The target is a bacterial ParB/Sulfiredoxin domain-containing protein.

Target sequence: MNMPLEEVLKLETRLPLHLVEISPGLEEDIRQNGIREPIEIRIREDGSMIVWDGLHRLSIAKKIGLEYVPVILVPMY

Starting nanobody (VHH), numbered sequentially along the chain: EVQLVESGGGLVQPGGSLRLSCAASGRTSSIIYMAWYRQAPGKGRELVAGILKAGVTDYADSVKGRFTISRDNAKNTLYLQMNSLRPEDTAVYYCVATLLRRGARVIVLDPDEGYWGQGTLVTVSS

A model of the two together, with the target as the first chain:
Amino acid sequence: MNMPLEEVLKLETRLPLHLVEISPGLEEDIRQNGIREPIEIRIREDGSMIVWDGLHRLSIAKKIGLEYVPVILVPMY
Amino acid sequence: EVQLVESGGGLVQPGGSLRLSCAASGRTSSIIYMAWYRQAPGKGRELVAGILKAGVTDYADSVKGRFTISRDNAKNTLYLQMNSLRPEDTAVYYCVATLLRRGARVIVLDPDEGYWGQGTLVTVSS
């Protein structure tokens, strides 16, 4: 599914996004082809969410200003 | 089992405002997603706005900047604040909820798999 980037950026992440280095090769691929592997968001029993995987893709999405990002929602327990 | 009851529909002039409410009952702790869908005469159902339990929202392009979805977790109530209403907003508005399925490996927010309210009519006419 696709989610608004500005909403995904409000979620807890496993690592702070400012610590994630952006690969120029991945950035160029995303500019040309979009994000092909969904960002993995895990949902806890209480409904809280954490970005589990895809922090490099998310950082690039923020840098280049994508409006939406593809996500997959996975129950954590 | 979840039951959803919409309220707040009515007749309003163009440029006016309405606030829709959807009261949820039953296994409300399992609700991970709620949304407003609408169906205009002669058209299919379309997503208006959705909100995940964690507060992530999405809106149809046609309502961005005019409508605001919100949720009161304590009251188990979903809201849709509708401002700057237009004749094309005329429709039956439905509340939809998606529950977390036990054992699911992936959560799918398919409205066909959700629980639906009976709908509330909004008419925007001069």

All structures and binding outcomes here are computed predictions of the interface, and none has been checked by experiment.

Step 1. For Val56Ile, in the binder's CDR2, predicted binding to the target is lower. Val56 rests against target Glu7 and Leu11, whereas the isoleucine variant cannot be placed on the target with confidence. Isoleucine keeps the branched, nonpolar character and adds just one carbon, which suggests that room here is limited. The starting design remains the template, the best design so far and the base for the next mutation.

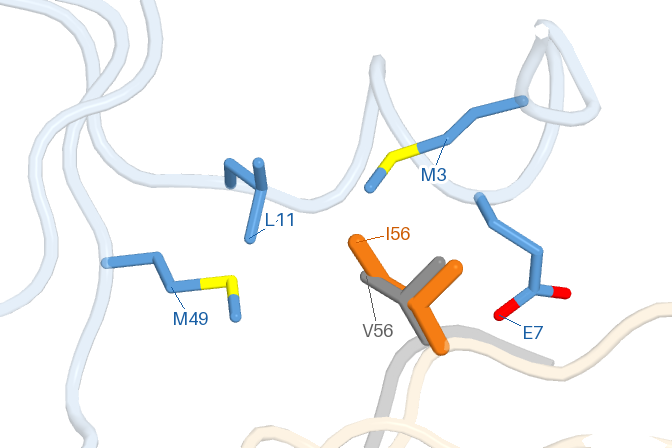
Binder Val56Ile, with the old side chain in gray, the new one in orange, and target Met3, Glu7, Leu11 and Met49 in blue. Here and below, any dashes link polar atoms that lie close in one sampled model; some don't hold up in repeat predictions, and the text doesn't count them.

Step 2. With Ala54Ile in place in CDR2, the target is predicted to be engaged far worse than by the template. The alanine methyl lies against target Met49, and with isoleucine no reliable complex emerges. A bulky, branched group probably does not fit where the loop comes this close to the target. Ala54 stays.

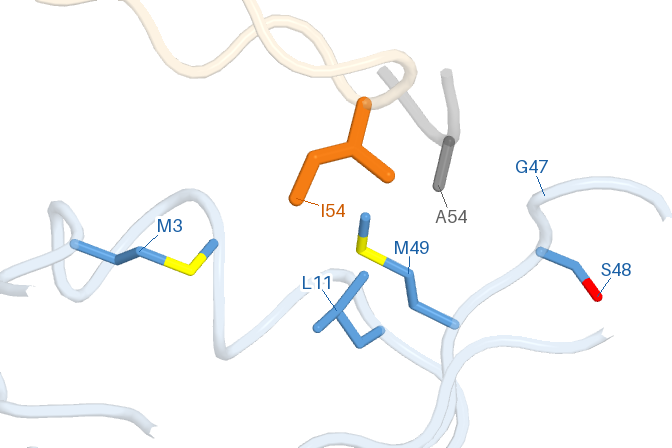
Binder Ala54Ile beside target Met3, Leu11, Gly47, Ser48 and Met49.

Step 3. Note on Leu52Val, in CDR2: it greatly weakens predicted affinity for the target. Leu52 contacts target Met3 and Met49, while the valine variant has no dependable binding position. Valine is just as nonpolar in kind but shorter, so it may fail to reach these methionines and leave a gap in the hydrophobic contact. The mutation is dropped.

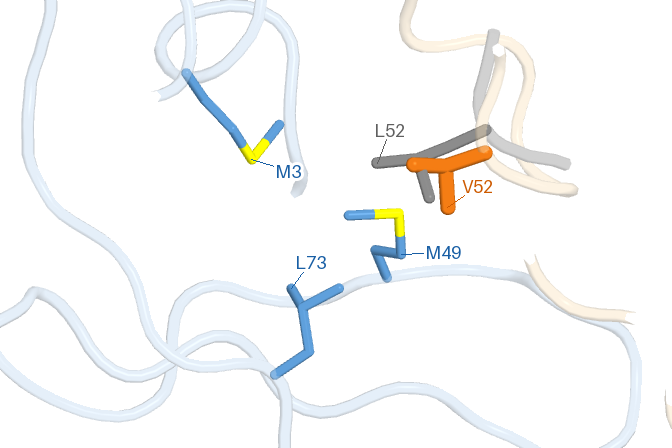
Binder Leu52Val with target Met3, Met49 and Leu73.

Step 4. For Ala104Val, in CDR3, computed binding is about steady. Alanine only grazes target Pro75, and valine brushes Pro75 and Tyr77 just as lightly. Elsewhere, binder Leu100 loses its contact with Pro75. The extra methyl groups seem to bury little at this edge of the interface, and the template keeps alanine.

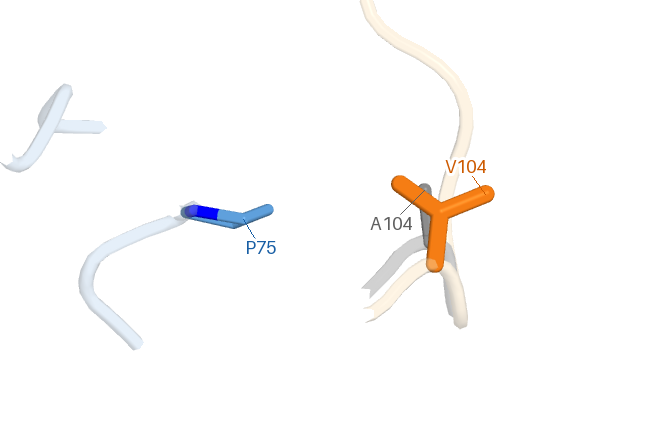
Binder Ala104Val near target Pro75.

Step 5. With Val106Ile in CDR3, the modelled binder engages the target about as well as the template does. Both side chains lie against target Ile72. The hydrophobic contact evidently has room for another carbon, but the longer residue finds no new partner. Val106 is retained.

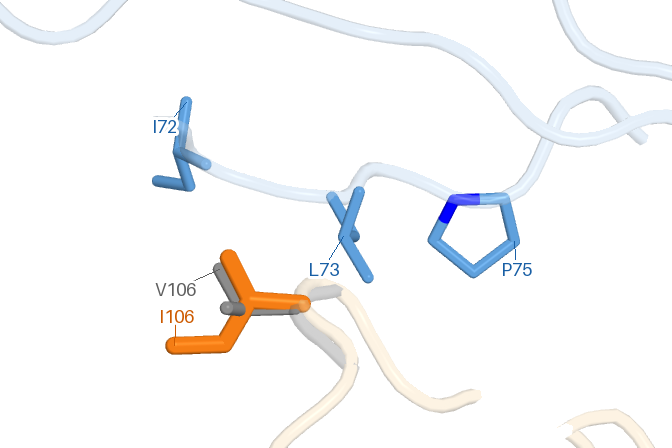
Binder Val106Ile with target Ile72, Leu73 and Pro75.

Step 6. Ala54Ser, in CDR2, weakens predicted affinity. Alanine's contact with target Met49 gives way to an uncertain complex. Serine is small, so bulk is a less likely cause than it is for isoleucine; its hydroxyl may be costly to bury beside a methionine. Together, the two variants suggest that this position needs to be both small and nonpolar, and alanine stays.

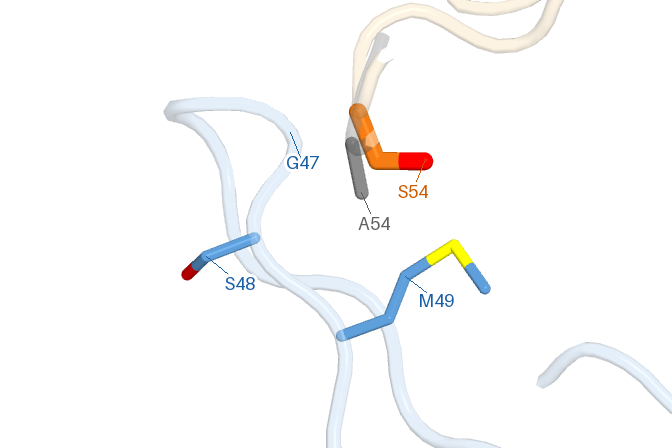
Binder Ala54Ser beside target Gly47, Ser48 and Met49.

Step 7. For Val56Pro, predicted binding is higher. Valine contacts target Glu7 and Leu11; proline keeps Leu11 and exchanges the charged Glu7 for the nonpolar Met3. Nearby, binder Lys53 gains a hydrogen bond to the backbone of target Asp46. The compact ring plausibly suits this hydrophobic patch, and its restricted backbone may hold CDR2 in a useful shape. Pro56 enters the template.

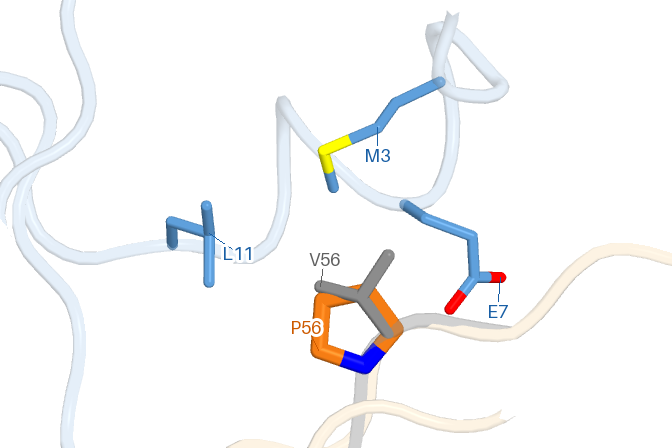
Binder Val56Pro with target Met3, Glu7 and Leu11.

Step 8. With Arg105Ser in place in CDR3, predicted engagement is far worse than for the template. Arg105 makes only glancing contact with target Val74 and Pro75, yet the serine variant yields no trustworthy complex. Those light contacts do not explain so large a loss. Arginine might support the shape of the loop, and it is kept.

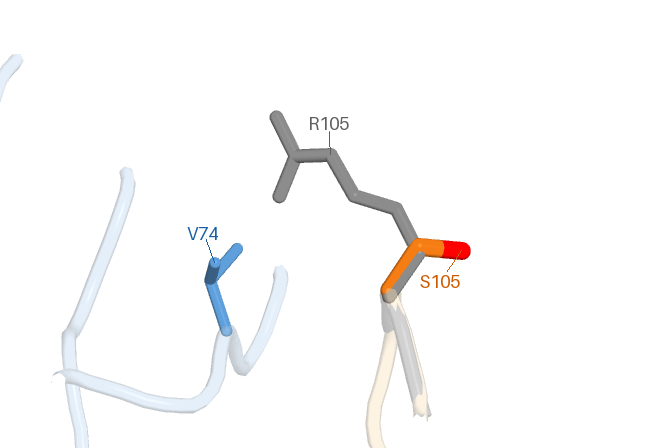
Binder Arg105Ser near target Val74.

Step 9. Note on Val108Thr, in CDR3: it improves predicted affinity. Neither residue has a persistent contact with the target, so the interface offers no direct explanation. Threonine preserves valine's branched shape while replacing a methyl with a hydroxyl, which could suit solvent exposure or the loop's own structure. The template now carries Pro56 and Thr108.

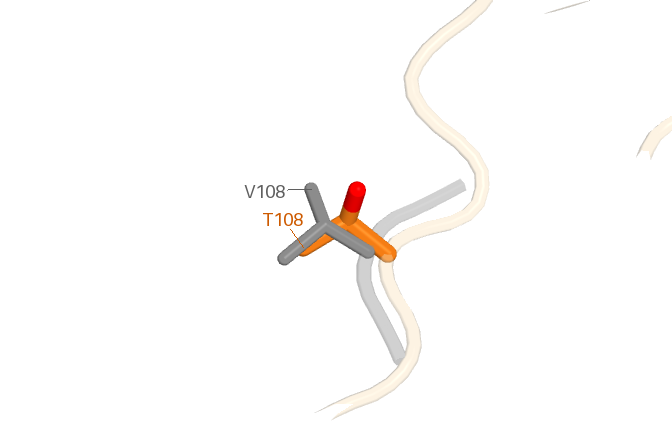
Binder Val108Thr, with no target residue close enough to be drawn.

Step 10. For Pro56Gly, back in CDR2, computed binding is much lower. Proline sits against target Met3 and Leu11, and with glycine the binder finds no convincing placement. Glycine removes the nonpolar ring and frees the backbone at once, and either change could account for the loss. Proline stays.

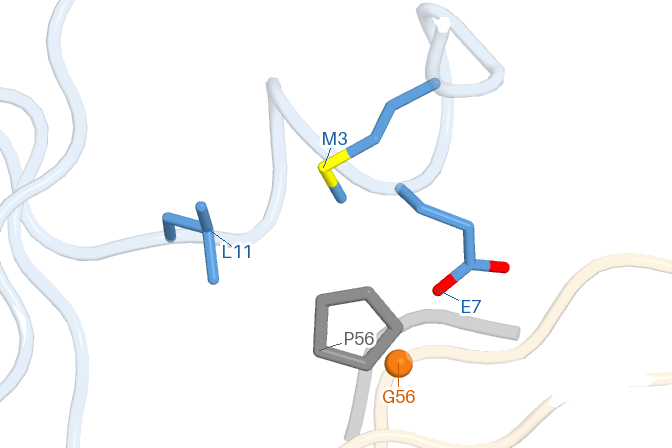
Binder Pro56Gly with target Met3, Glu7 and Leu11.

Step 11. With Pro56Ile, the target is expected to be engaged far worse than by the template. The ring's fit against target Met3 and Leu11 is replaced by an unreliable complex, echoing the isoleucine result in step 1. Hydrophobicity alone appears insufficient here, with size and backbone geometry likely to matter too. The template is unchanged.

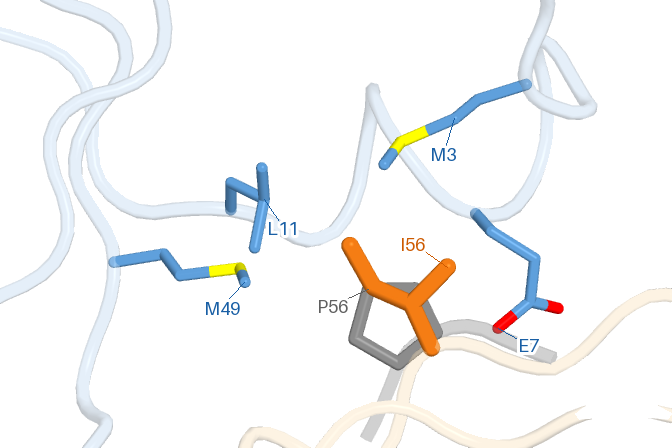
Binder Pro56Ile with target Met3, Glu7, Leu11 and Met49.

Step 12. Ile32Met, in CDR1, sharply weakens predicted affinity. Ile32 only skims target Ile43 and Gly47, but the methionine variant cannot be positioned reliably. The drop is more than these contacts explain. Perhaps the stiff, branched isoleucine supports the neighboring loops in a way that flexible methionine cannot. Ile32 is retained.

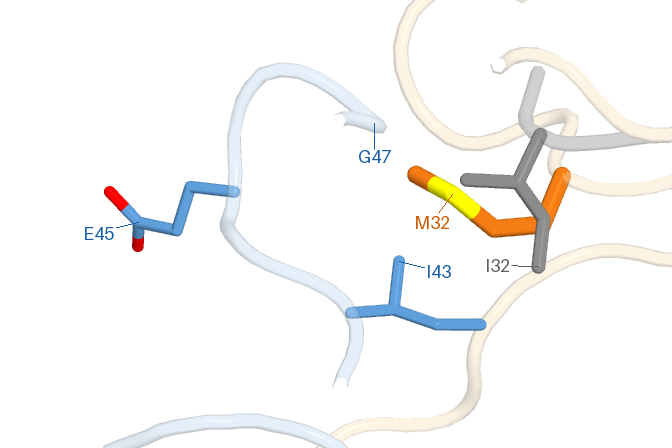
Binder Ile32Met near target Ile43, Glu45 and Gly47.

Step 13. For Pro56His, predicted binding is much lower. Proline's contacts with target Met3 and Leu11 have no dependable counterpart in the variant, whose placement is uncertain. Histidine also has a ring, but it is polar, projects farther and does not tie down the backbone, so it probably suits this site poorly. The mutation is set aside.

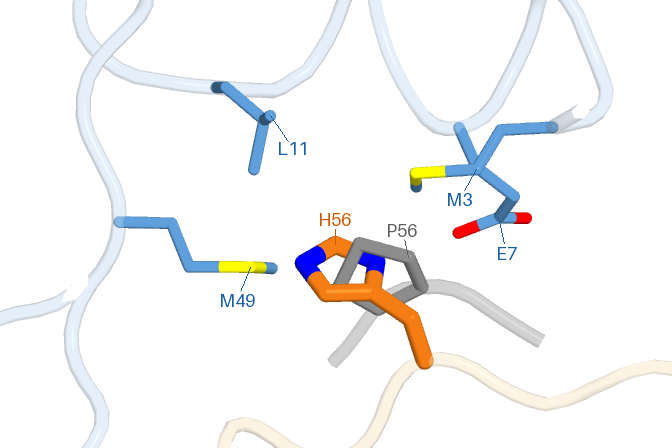
Binder Pro56His with target Met3, Glu7, Leu11 and Met49.

Step 14. With Pro56Asn in place, modelled engagement is far worse than for the template, and no credible complex is obtained. Asparagine is common in turns, but its polar amide is an unlikely substitute for proline's hydrocarbon against target Met3 and Leu11. The variants at this position point to a compact, nonpolar and preferably rigid residue. Pro56 stays.

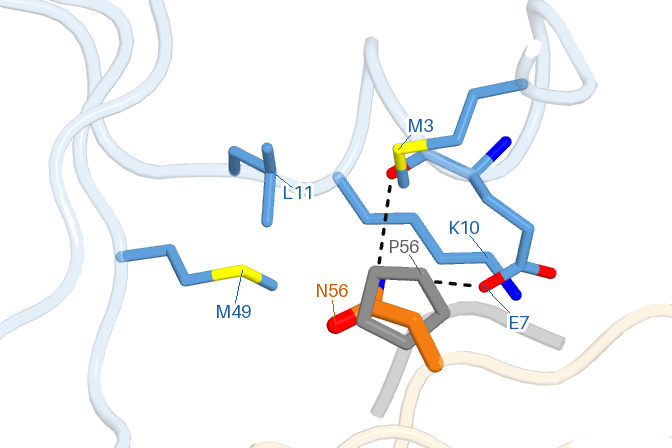
Binder Pro56Asn with target Met3, Glu7, Lys10, Leu11 and Met49.

Step 15. Note on Ala104Gly, in CDR3: it weakens computed affinity. Alanine lightly touches target Pro75 and Tyr77 in the current template, while glycine brushes Val74 and Pro75. The contacts are marginal either way, so added loop flexibility may matter more than the lost methyl surface. Alanine is kept.

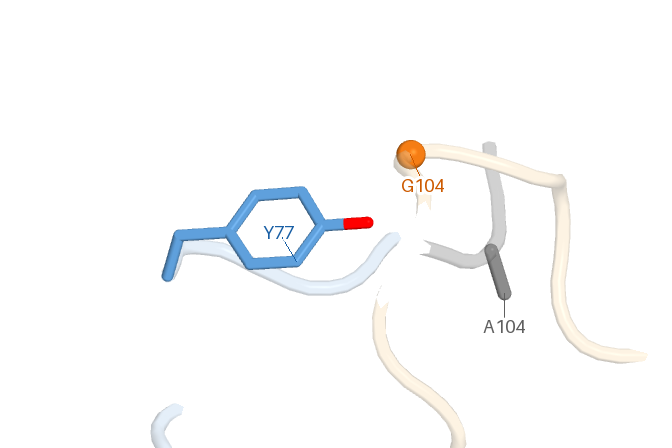
Binder Ala104Gly near target Tyr77, with the old binder laid onto the new pose.

Step 16. For Ala104Thr, predicted binding is roughly steady. Where alanine grazes target Pro75 and Tyr77, threonine settles against Pro75 and makes a backbone hydrogen bond to Tyr77. The closer contacts bring no clear gain, possibly because they only repay the cost of displacing water. Alanine, valine and threonine all seem acceptable here, and the template keeps alanine.

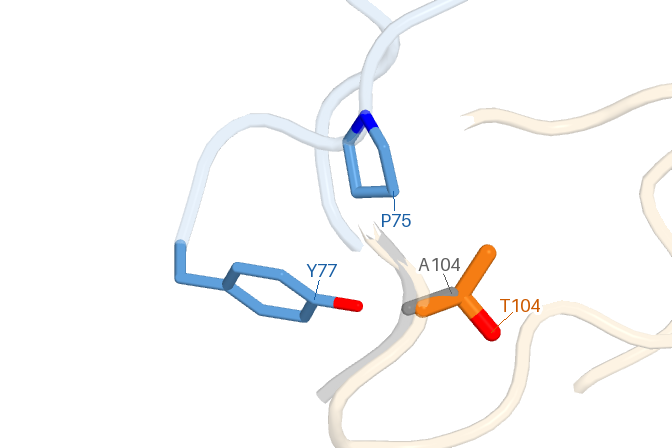
Binder Ala104Thr with target Pro75 and Tyr77.

Step 17. With Arg102Lys in CDR3, the target is predicted to be engaged about as well as by the template. Arginine forms a salt bridge with target Glu45. Lysine keeps the positive charge but loses that pairing and just brushes target Tyr77. The bridge therefore seems to contribute little, as is common for ion pairs near solvent. Arg102 remains.

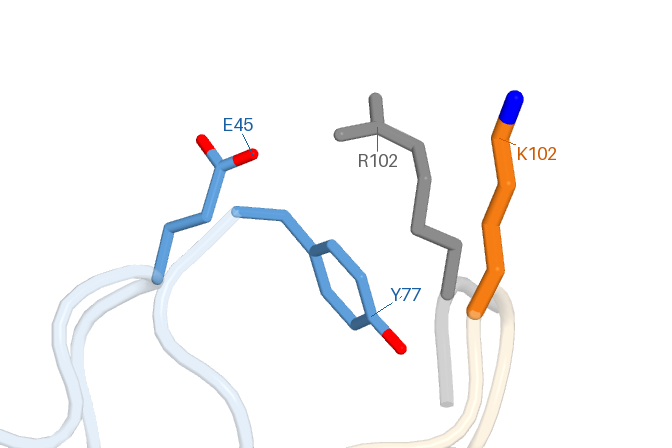
Binder Arg102Lys with target Glu45 and Tyr77.

Step 18. Asp58Gly, in CDR2, greatly weakens predicted affinity. Asp58 lies against target Pro4 and Tyr68 and hydrogen-bonds to the tyrosine, whereas glycine retains only a faint contact with Pro4. A carboxylate is a good acceptor for a tyrosine hydroxyl. Losing that bond and the surrounding contact is the likely cause, though a looser backbone may contribute. Asp58 stays.

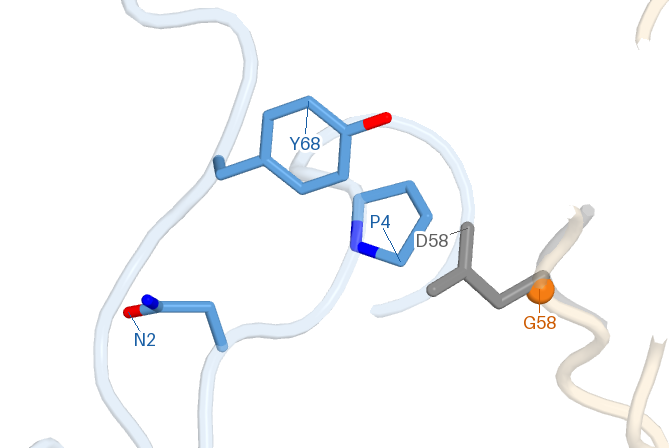
Binder Asp58Gly with target Asn2, Pro4 and Tyr68.

Step 19. For Leu52Phe, in CDR2, predicted binding is much higher. Phenylalanine keeps leucine's contacts with target Met3 and Met49 and extends to Met1 and Leu73. Binder Pro56 also gains contact with Met49. Flexible methionines mold well around aromatic rings, and the larger side chain probably fills a hydrophobic hollow that leucine only partly occupies. That reading also fits the loss with the shorter valine. Phe52 joins the template.

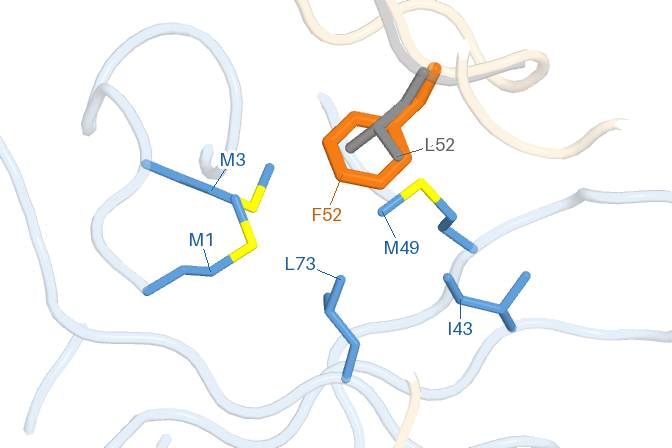
Binder Leu52Phe with target Met1, Met3, Ile43, Met49 and Leu73.

The best design overall carries Leu52Phe, Val56Pro and Val108Thr, and its predicted binding is far better than that of the starting nanobody, with a confidently modelled interface.

Final sequence: EVQLVESGGGLVQPGGSLRLSCAASGRTSSIIYMAWYRQAPGKGRELVAGIFKAGPTDYADSVKGRFTISRDNAKNTLYLQMNSLRPEDTAVYYCVATLLRRGARVITLDPDEGYWGQGTLVTVSS

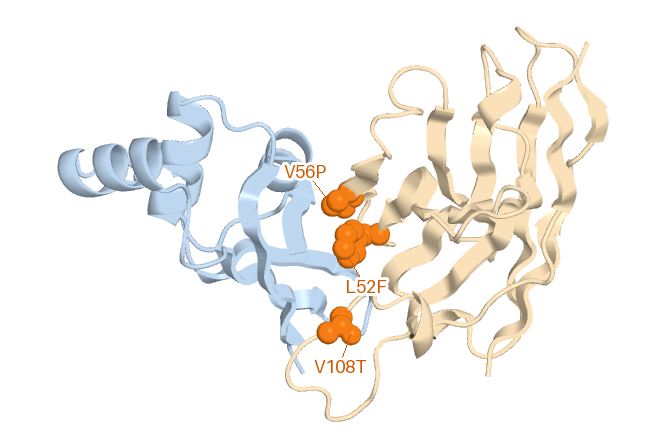
The whole final complex, with the target in pale blue, the binder in pale orange and the side chains that differ from the start as orange spheres.

The predictions favor a binder whose CDR2 closely fits the target's methionine-rich patch of Met1, Met3, Leu11, Met49 and Leu73. Among the residues tried, binder position 52 does best with a large aromatic side chain, 54 with a small nonpolar alanine, and 56 with a compact, rigid proline. Hydrogen bonds border this patch: binder Asp58 and framework Lys64 bond to target Tyr68, binder Lys53 to the backbone of target Asp46, and the backbone of binder Thr57 to target Glu7. Of these, only Asp58 is tested by mutation, and the predictions strongly favor keeping it over glycine.

In CDR3, the modelled interface rests on nonpolar side chains and backbone bonds. Binder Val106 meets target Ile72, where isoleucine serves about equally well. The untested Leu100, Ile107 and Leu109 of the binder cover target Met1, Ile43, Leu73 and Pro75 between them, and Ile107 pairs backbone to backbone with Leu73. The backbones of binder residues 101, 103 and 104 bond to target Tyr77. Position 102 accepts arginine or lysine, 104 accepts alanine, valine or threonine, and 108 prefers threonine to valine without any lasting target contact.

The predictions disfavor shortening binder residue 52, adding bulk or polarity at 54, placing isoleucine or a polar residue at 56, and introducing glycine at 56, 58 or 104. They also favor keeping binder Ile32 and Arg105, which show that a residue with little target contact can still be costly to replace.